A tryptophan flanked by arginines marks the binding site on this DUF721 domain-containing protein from Actinomycetota, with a leucine-rich helix alongside. The binder is a helical minibinder of 94 residues. Every structure and effect described here is predicted, and none comes from measurement.

Target sequence: MPKRSGGDPQPLGDLLHSLVSKRGWDERMRFGRLRDEWAAVVGPEVAARSTPVALSAGVLSIKADGAAWASELTLLARSIVEKVDSYLGGGVVREVRVSAGPPLR

Starting binder: SEEEEEAVIEALLKSEDPLEKEIGQFRLLDFAKKLGQRVPSNNKEAADLILKILDYIEEFLKSDDPEEQQKIAEEVAKNFRKFIRVARAVIAAQ

A model of the two together, with the target as the first chain:
Amino acid sequence: MPKRSGGDPQPLGDLLHSLVSKRGWDERMRFGRLRDEWAAVVGPEVAARSTPVALSAGVLSIKADGAAWASELTLLARSIVEKVDSYLGGGVVREVRVSAGPPLR
Amino acid sequence: SEEEEEAVIEALLKSEDPLEKEIGQFRLLDFAKKLGQRVPSNNKEAADLILKILDYIEEFLKSDDPEEQQKIAEEVAKNFRKFIRVARAVIAAQ
Repeated sequence: MPKRSGGDPQPLGDLLHSLVSKRGWDERMRFGRLRDEWAAVVGPEVAARSTPVALSAGVLSIKADGAAWASELTLLARSIVEKVDSYLGGGVVREVRVSAGPPLR
Repeated sequence: SEEEEEAVIEALLKSEDPLEKEIGQFRLLDFAKKLGQRVPSNNKEAADLILKILDYIEEFLKSDDPEEQQKIAEEVAKNFRKFIRVARAVIAAQ
């Protein structure tokens, strides 16, 4: 069955998605969303103490609010990996590394 | 909200940290994708702005020079603000 064309332009958002995918930027796009949805993905208690800063070669780097929180979040690293990897579609994140940022004043 | 996300994107683009600038650019593209669901792809002004933004982001990703990265991020932010204005006008006219 031939598809109709010419009378129904696709949404510009779909075109943008296609152009992003052609440039190989899908993982970068998903990571950009992760910060916006961080609390929903990792839960409010983890999200209150942390922020995702990079994802490279299967390693998610997160920055904790001070050394005490960095130690606590490192104990939760496996749980964080599972939640974030599930959000990203599976097989994307294998490790979380937690670093301390400067303490809030 | 849309206003809160716009502010976050602008702050990230202004950050001195190139990683934060990159994150801001990709949050920008996600925002533009969502807003663009309500804009037809044959609107030339909106589509041209998207293509320009994509080209600037590609140049940002190729650059190793922080001064160059700053200038590119400024162009991305400028064109993003134009895109929002154009897209919202198109949506309001529907």

Is E22G+R27W+G36V a gain-of-affinity combination? In the starting binder, Glu22 and Arg27 form salt bridges with target Arg28 and Asp36, while Gly36 makes backbone hydrogen bonds to target Leu12 and Gly13.

No, it greatly reduces predicted affinity. Binder Trp27 rests against target Arg35, but both salt bridges disappear, as does the bond from position 36 to target Leu12. Any of these losses could contribute. The starting design remains the current lead, on which variants are built until one surpasses it.

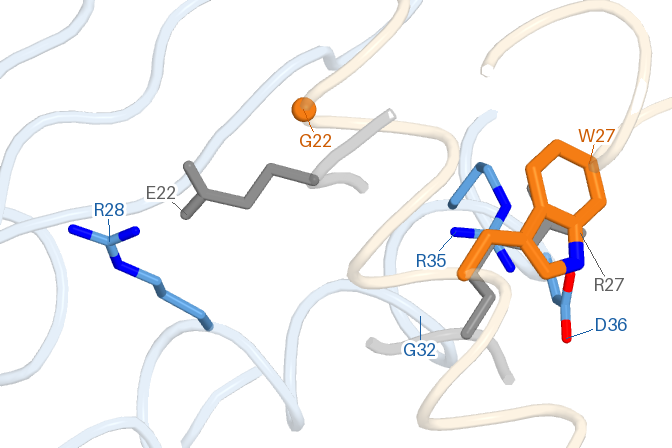
R27W and E22G near target Arg28, Arg35 and Asp36, with old side chains gray, new ones orange and target residues blue. Each close-up shows one of several predicted models, with close polar atoms joined by dashes; only those that persist from model to model count as bonds in the text.

How should L29I+L54E+D55N be classified: enhancing, neutral or detrimental? Binder Leu29 touches target Trp25 and Met29, binder Leu54 lies against target Leu16, Leu19 and Arg23, and binder Asp55 pairs with that arginine.

Strongly detrimental, by prediction. No reliable bound arrangement emerges, so the new contacts are unknown. Placing a charge against the target's leucines is a plausible cause.

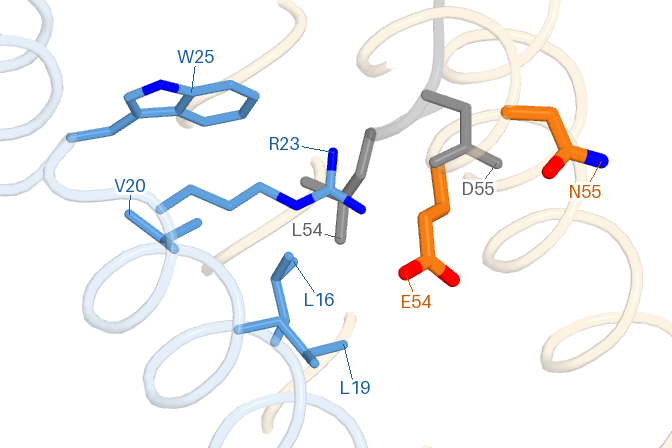
L54E and D55N laid onto the earlier design's pose, near target Leu16, Leu19 and Arg23.

If L12W+Q37Y+L54W+D55W were made, would binding suffer? Besides the same Leu54 and Asp55, this replaces binder Leu12, which grazes target Arg35, and Gln37, which hydrogen-bonds to target Asp14.

Yes, predicted binding would suffer badly. Binder Trp54 reaches target Leu19, Val20, Arg23 and Trp25, but the other new tryptophans find no lasting partner, and Tyr37 meets target Asp14 without a hydrogen bond. Added bulk apparently cannot replace the lost polar interactions.

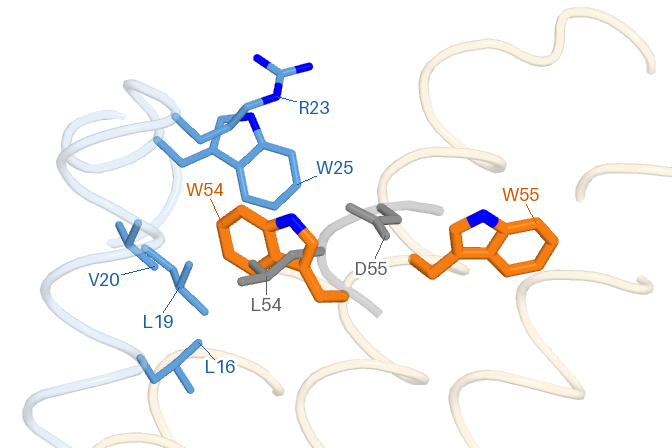
L54W and D55W beside target Leu19, Val20, Arg23 and Trp25.

If we introduced V8S+S15D+S41A, should we expect the binder to improve? Of these binder residues, only the loop's Ser41 steadily engages the target, hydrogen-bonding to its Gln10 backbone and touching its Leu12 and Leu15.

Yes, improvement is expected, and this variant becomes the current lead. Binder Ala41 keeps the backbone-to-backbone bond, though the hydroxyl's bond is gone. Elsewhere, binder Glu20 pairs with target Arg35 and binder Pro40 meets target Pro9. These gains may help, but no single substitution can take the credit.

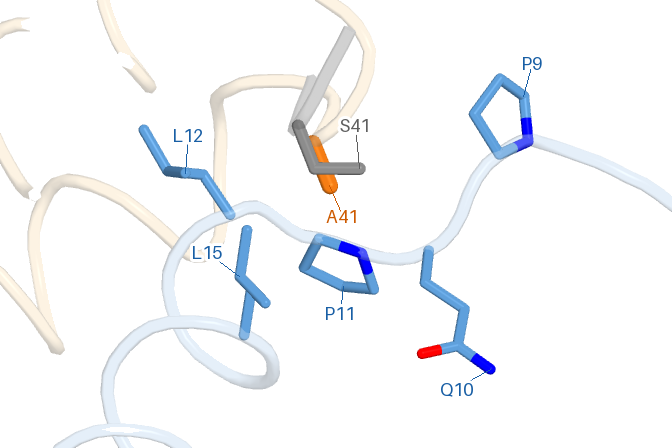
S41A beside target Pro9, Gln10, Leu12 and Leu15.

Does K33T+G36L+I57E bring a gain in affinity? Binder Lys33 lies along target Gly13, Leu16 and His17, binder Gly36 bonds to the start of that helix, and binder Ile57 touches target Trp25.

No, predicted affinity falls sharply, and the binder cannot be placed with confidence. Leucine may crowd the close backbone approach, and glutamate probably suits the tryptophan's face poorly.

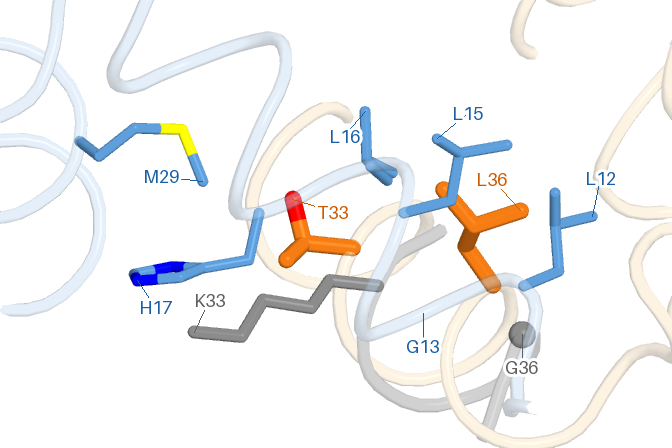
K33T and G36L superimposed on the earlier design's pose, near target Leu12, Gly13, Leu16 and His17.

Is E5D+I23F+G36V+E58D enhancing, neutral or detrimental? Along with Gly36, it changes binder Glu5, near target Asp36; Ile23, against target Phe31 and Arg35; and Glu58, which pairs with target Arg23 and touches target Trp25.

Detrimental in the model. Binder Phe23 keeps the same partners and Val36 retains the backbone bonds, but Asp58 loses the salt bridge, probably because it is shorter. Binder Lys33 also slips off target Leu16.

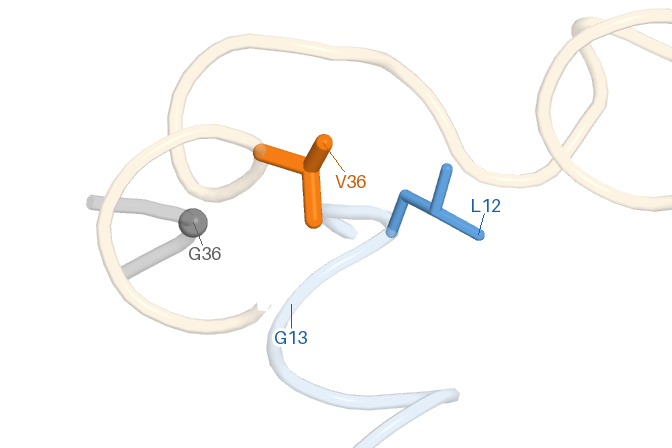
G36V beside target Leu12 and Gly13.

Would binding suffer with K34F+L54D+L61F? Binder Lys34 has no regular partner, Leu54 covers target Leu16, Leu19 and Trp25, and binder Leu61 touches target Trp25 and Arg28.

Yes, a large loss is predicted. Binder Phe34 stays unengaged and Phe61 keeps the same neighbors. Asp54 gains a salt bridge to target Arg23 but leaves target Leu16 and Trp25, suggesting that nonpolar coverage matters more here than another charge pair.

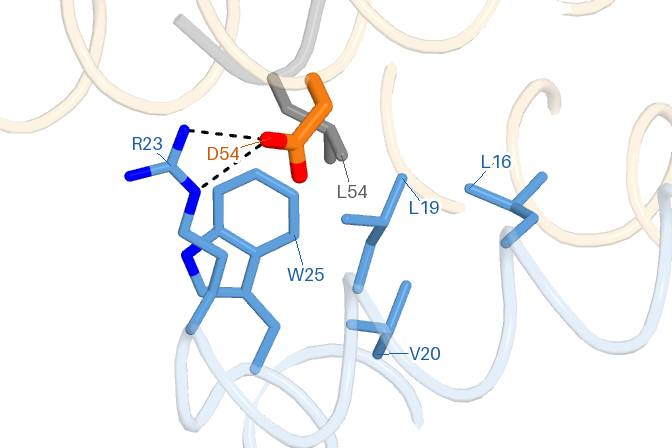
L54D among target Leu16, Leu19, Arg23 and Trp25.

Should we expect L19A+I23D+F26Y to improve the binder? On its second helix, Leu19 brushes target Val53, Ile23 meets target Phe31 and Arg35, and Phe26 rests on target Trp25, Arg28 and Met29.

No, expect a decline. Binder Ala19 and Asp23 make no lasting contact, while Tyr26 hydrogen-bonds to target Arg28 but leaves the tryptophan. Reduced packing on the target's aromatic rings is a likely cost.

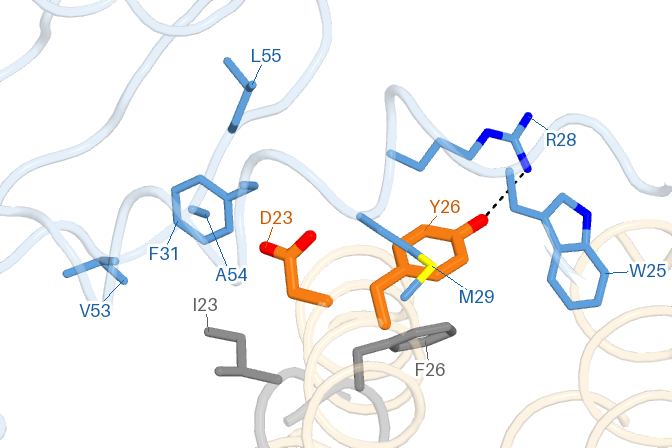
F26Y and I23D near target Trp25, Arg28, Met29 and Phe31.

Is R27K+D30S+I57A a gain-of-affinity combination? Binder Arg27 and Asp30 form salt bridges with target Asp36 and Arg33, respectively, and binder Ile57 leans on target Trp25.

No, it reduces computed affinity. Binder Lys27 preserves its bridge, but Ser30 only skims target Met29 and Arg33. Ala57 still touches the tryptophan with less surface to offer, so the smaller side chains at 30 and 57 may be responsible.

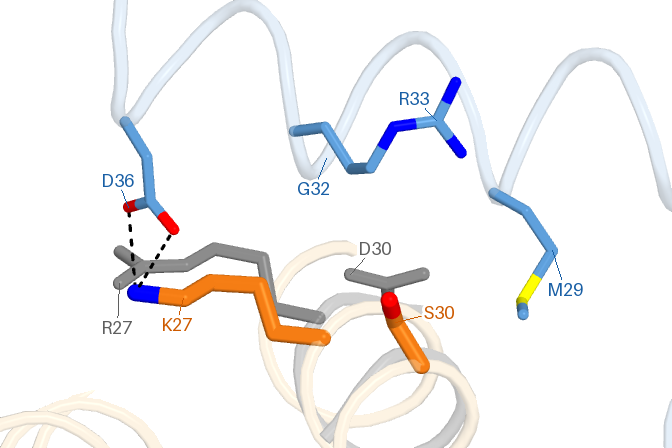
R27K and D30S near target Met29, Arg33 and Asp36.

How does L19Q+F26M+D30R+K33I affect affinity: is it enhancing, neutral or detrimental? Binder Leu19 grazes target Val53, and Phe26 sits on target Trp25, Arg28 and Met29. Binder Asp30 pairs with target Arg33, while Lys33 brings a like charge near that arginine.

Enhancing, by prediction, and all four substitutions pass into the current lead. Binder Gln19 hydrogen-bonds to the backbone of target Val53, and Met26 touches target Arg28 and Met29. Binder Arg30 bridges to target Asp36 while lying along target Met29 and Arg33. Binder Ile33 keeps lysine's packing partners without its charge. New polar bonds and less repulsion could explain the gain, though their shares cannot be separated.

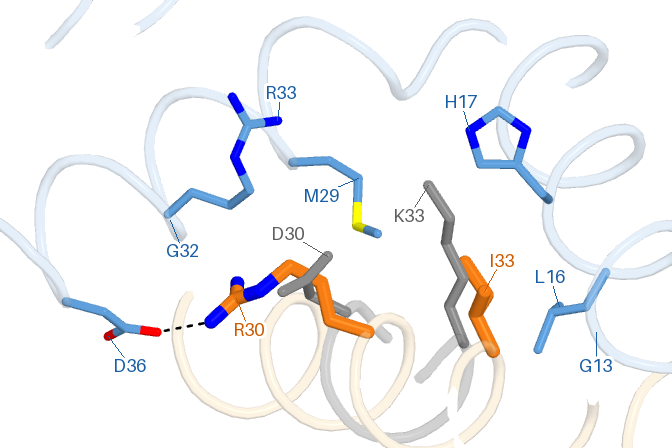
K33I and D30R near target Leu16, His17, Arg33 and Asp36.

If N42S+A47L+I57V were made, would binding suffer? Binder Asn42 touches target Pro9, Ala47 just reaches target Leu12, and Ile57 meets target Trp25.

No, modelled binding would hold roughly steady, and the current lead stays. Binder Leu47 settles against target Leu12 and Val57 keeps the tryptophan contact, while Ser42 lets go of the proline. Small gains and losses may cancel.

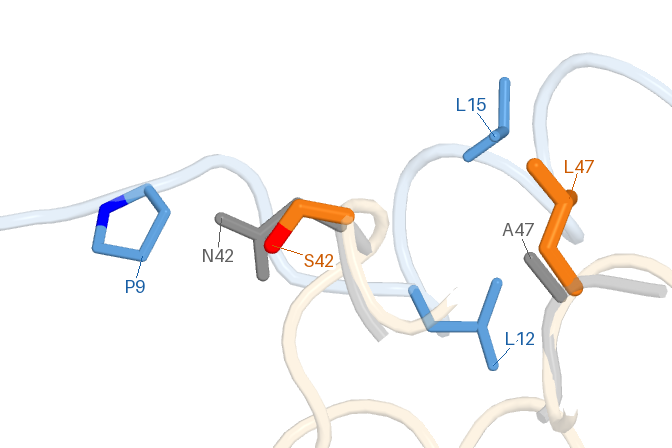
A47L and N42S near target Pro9, Leu12 and Leu15.

If we introduced G36V+A47L+E58I+F83L, should we expect improvement? Binder Gly36, Ala47 and Phe83 all border target Leu12, and binder Glu58 engages target Arg23 and Trp25.

No, expect a steep decline, with no trustworthy model of the complex. Reshaping the pocket around target Leu12 while removing a salt bridge may be too disruptive. A47L is a less likely culprit, since the preceding variant tolerates it.

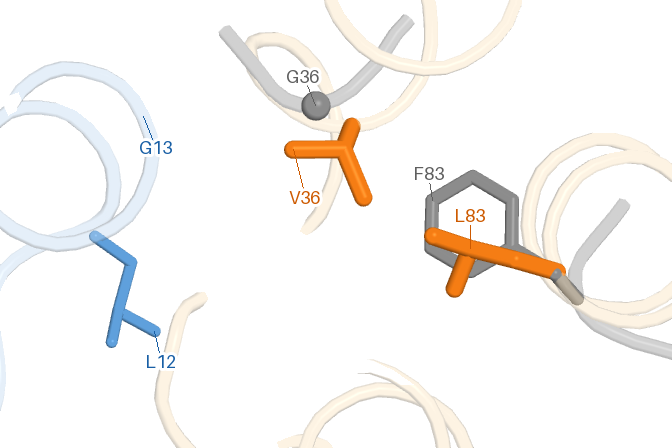
G36V and F83L near target Leu12 and Gly13.

Does Q19Y+Q37H+A41S+D55N raise affinity? Binder Gln19, Gln37 and Ala41 hydrogen-bond to target Val53, Asp14 and Gln10, respectively, and binder Asp55 pairs with target Arg23.

No, predicted affinity drops. Binder Tyr19 finds target Phe31, Val53 and the Pro52 backbone, while binder His37 keeps its bond and Ser41 regains the hydroxyl bond. Asn55 trades the salt bridge for a hydrogen bond, and binder Pro40 leaves target Pro9. These losses may matter, but the contacts give no clear explanation.

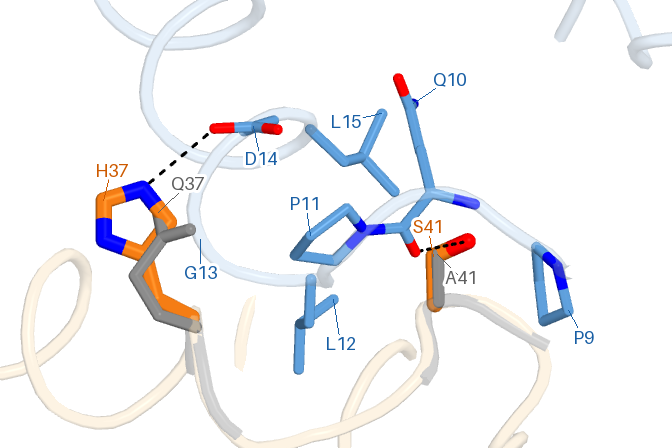
A41S and Q37H near target Gln10, Gly13 and Asp14.

Would I23L+L29F+I33A be enhancing, neutral or detrimental? Binder Ile23 touches target Phe31 and Arg35; binder Leu29 touches target Val20, Trp25 and Met29; and binder Ile33 covers target Gly13, Leu16 and His17.

Detrimental, as computed. Binder Phe29 retains its partners, but Leu23 loses target Phe31 and Ala33 reaches only target His17. Thinner packing along the binder's second helix is the likely reason.

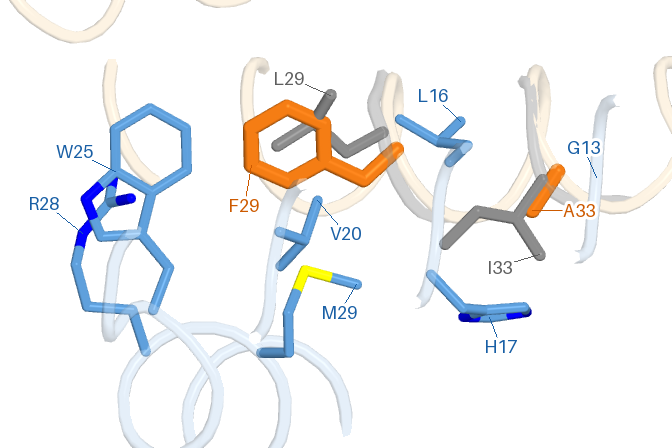
L29F and I33A near target Leu16, His17, Val20 and Trp25.

Would binding suffer under A47L+I57V+Q70K? Binder Ala47 grazes target Leu12, Ile57 rests on target Trp25, and Gln70 has no steady partner.

No, it is predicted to hold about level, so the current lead is kept. Binder Leu47 only brushes target Leu12 and Leu15, Val57 still meets the tryptophan, and Lys70 stays unengaged. Valine again seems adequate at 57, at least alongside Leu47.

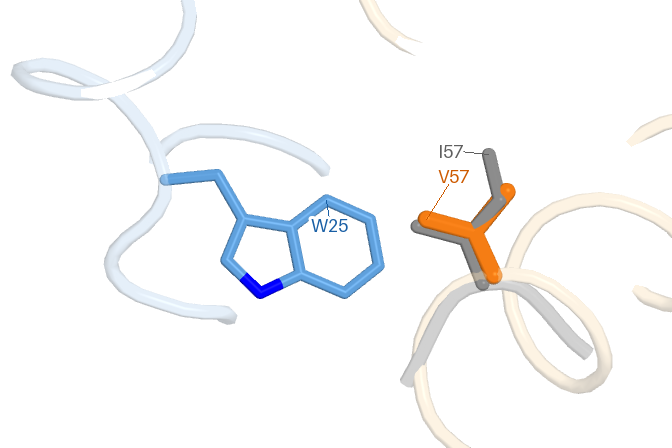
I57V beside target Trp25.

Should we expect a better binder from E16D+A32M+R88N? Binder Ala32 lightly touches target Leu16, while Glu16 and Arg88 make no sustained contact with the target.

No, expect no meaningful change, and the current lead stands. Binder Met32 packs more fully against target Leu16, perhaps adding little because binder Ile33, Ile50 and Leu54 already cover it.

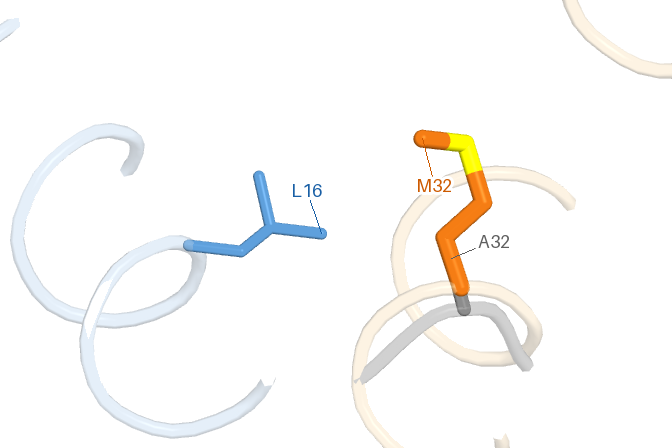
A32M beside target Leu16.

The best design overall combines V8S+S15D+S41A with L19Q+F26M+D30R+K33I. It is predicted to be far better than the start, with a confidently modelled interface.

Final sequence: SEEEEEASIEALLKDEDPQEKEIGQMRLLRFAIKLGQRVPANNKEAADLILKILDYIEEFLKSDDPEEQQKIAEEVAKNFRKFIRVARAVIAAQ

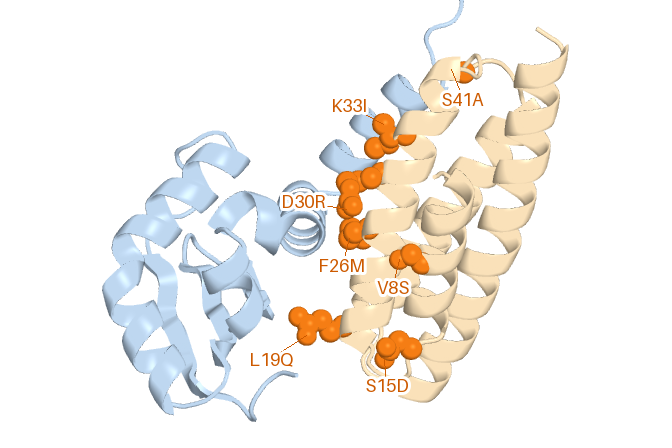
The final complex, with the target pale blue, the binder pale orange and side chains that differ from the start as orange spheres.

What does this target want from a binder? The predictions favor a continuous nonpolar surface, with binder Ile33, Val39, Ile50, Leu54 and Phe83 along the target's leucine-rich helix, binder Leu29, Leu61 and isoleucine or valine at 57 around target Trp25, and binder Ile23 on target Phe31. They also favor glycine at binder position 36, whose backbone joins those of Val39 and Ala41 in bonding to target Gln10, Leu12 and Gly13.

Around this core, the favored design matches charges. Binder Glu20 faces target Arg35, Glu22 faces target Arg28, Asp55 and Glu58 face target Arg23, and Arg27 and Arg30 face target Asp36. Binder Gln19 adds a hydrogen bond at the edge.

The predictions argue against acidic or very bulky residues at binder position 54, larger residues at 36, alanine at 33, and giving up salt bridges without replacement. Because every variant combines several substitutions, each of these preferences remains an inference.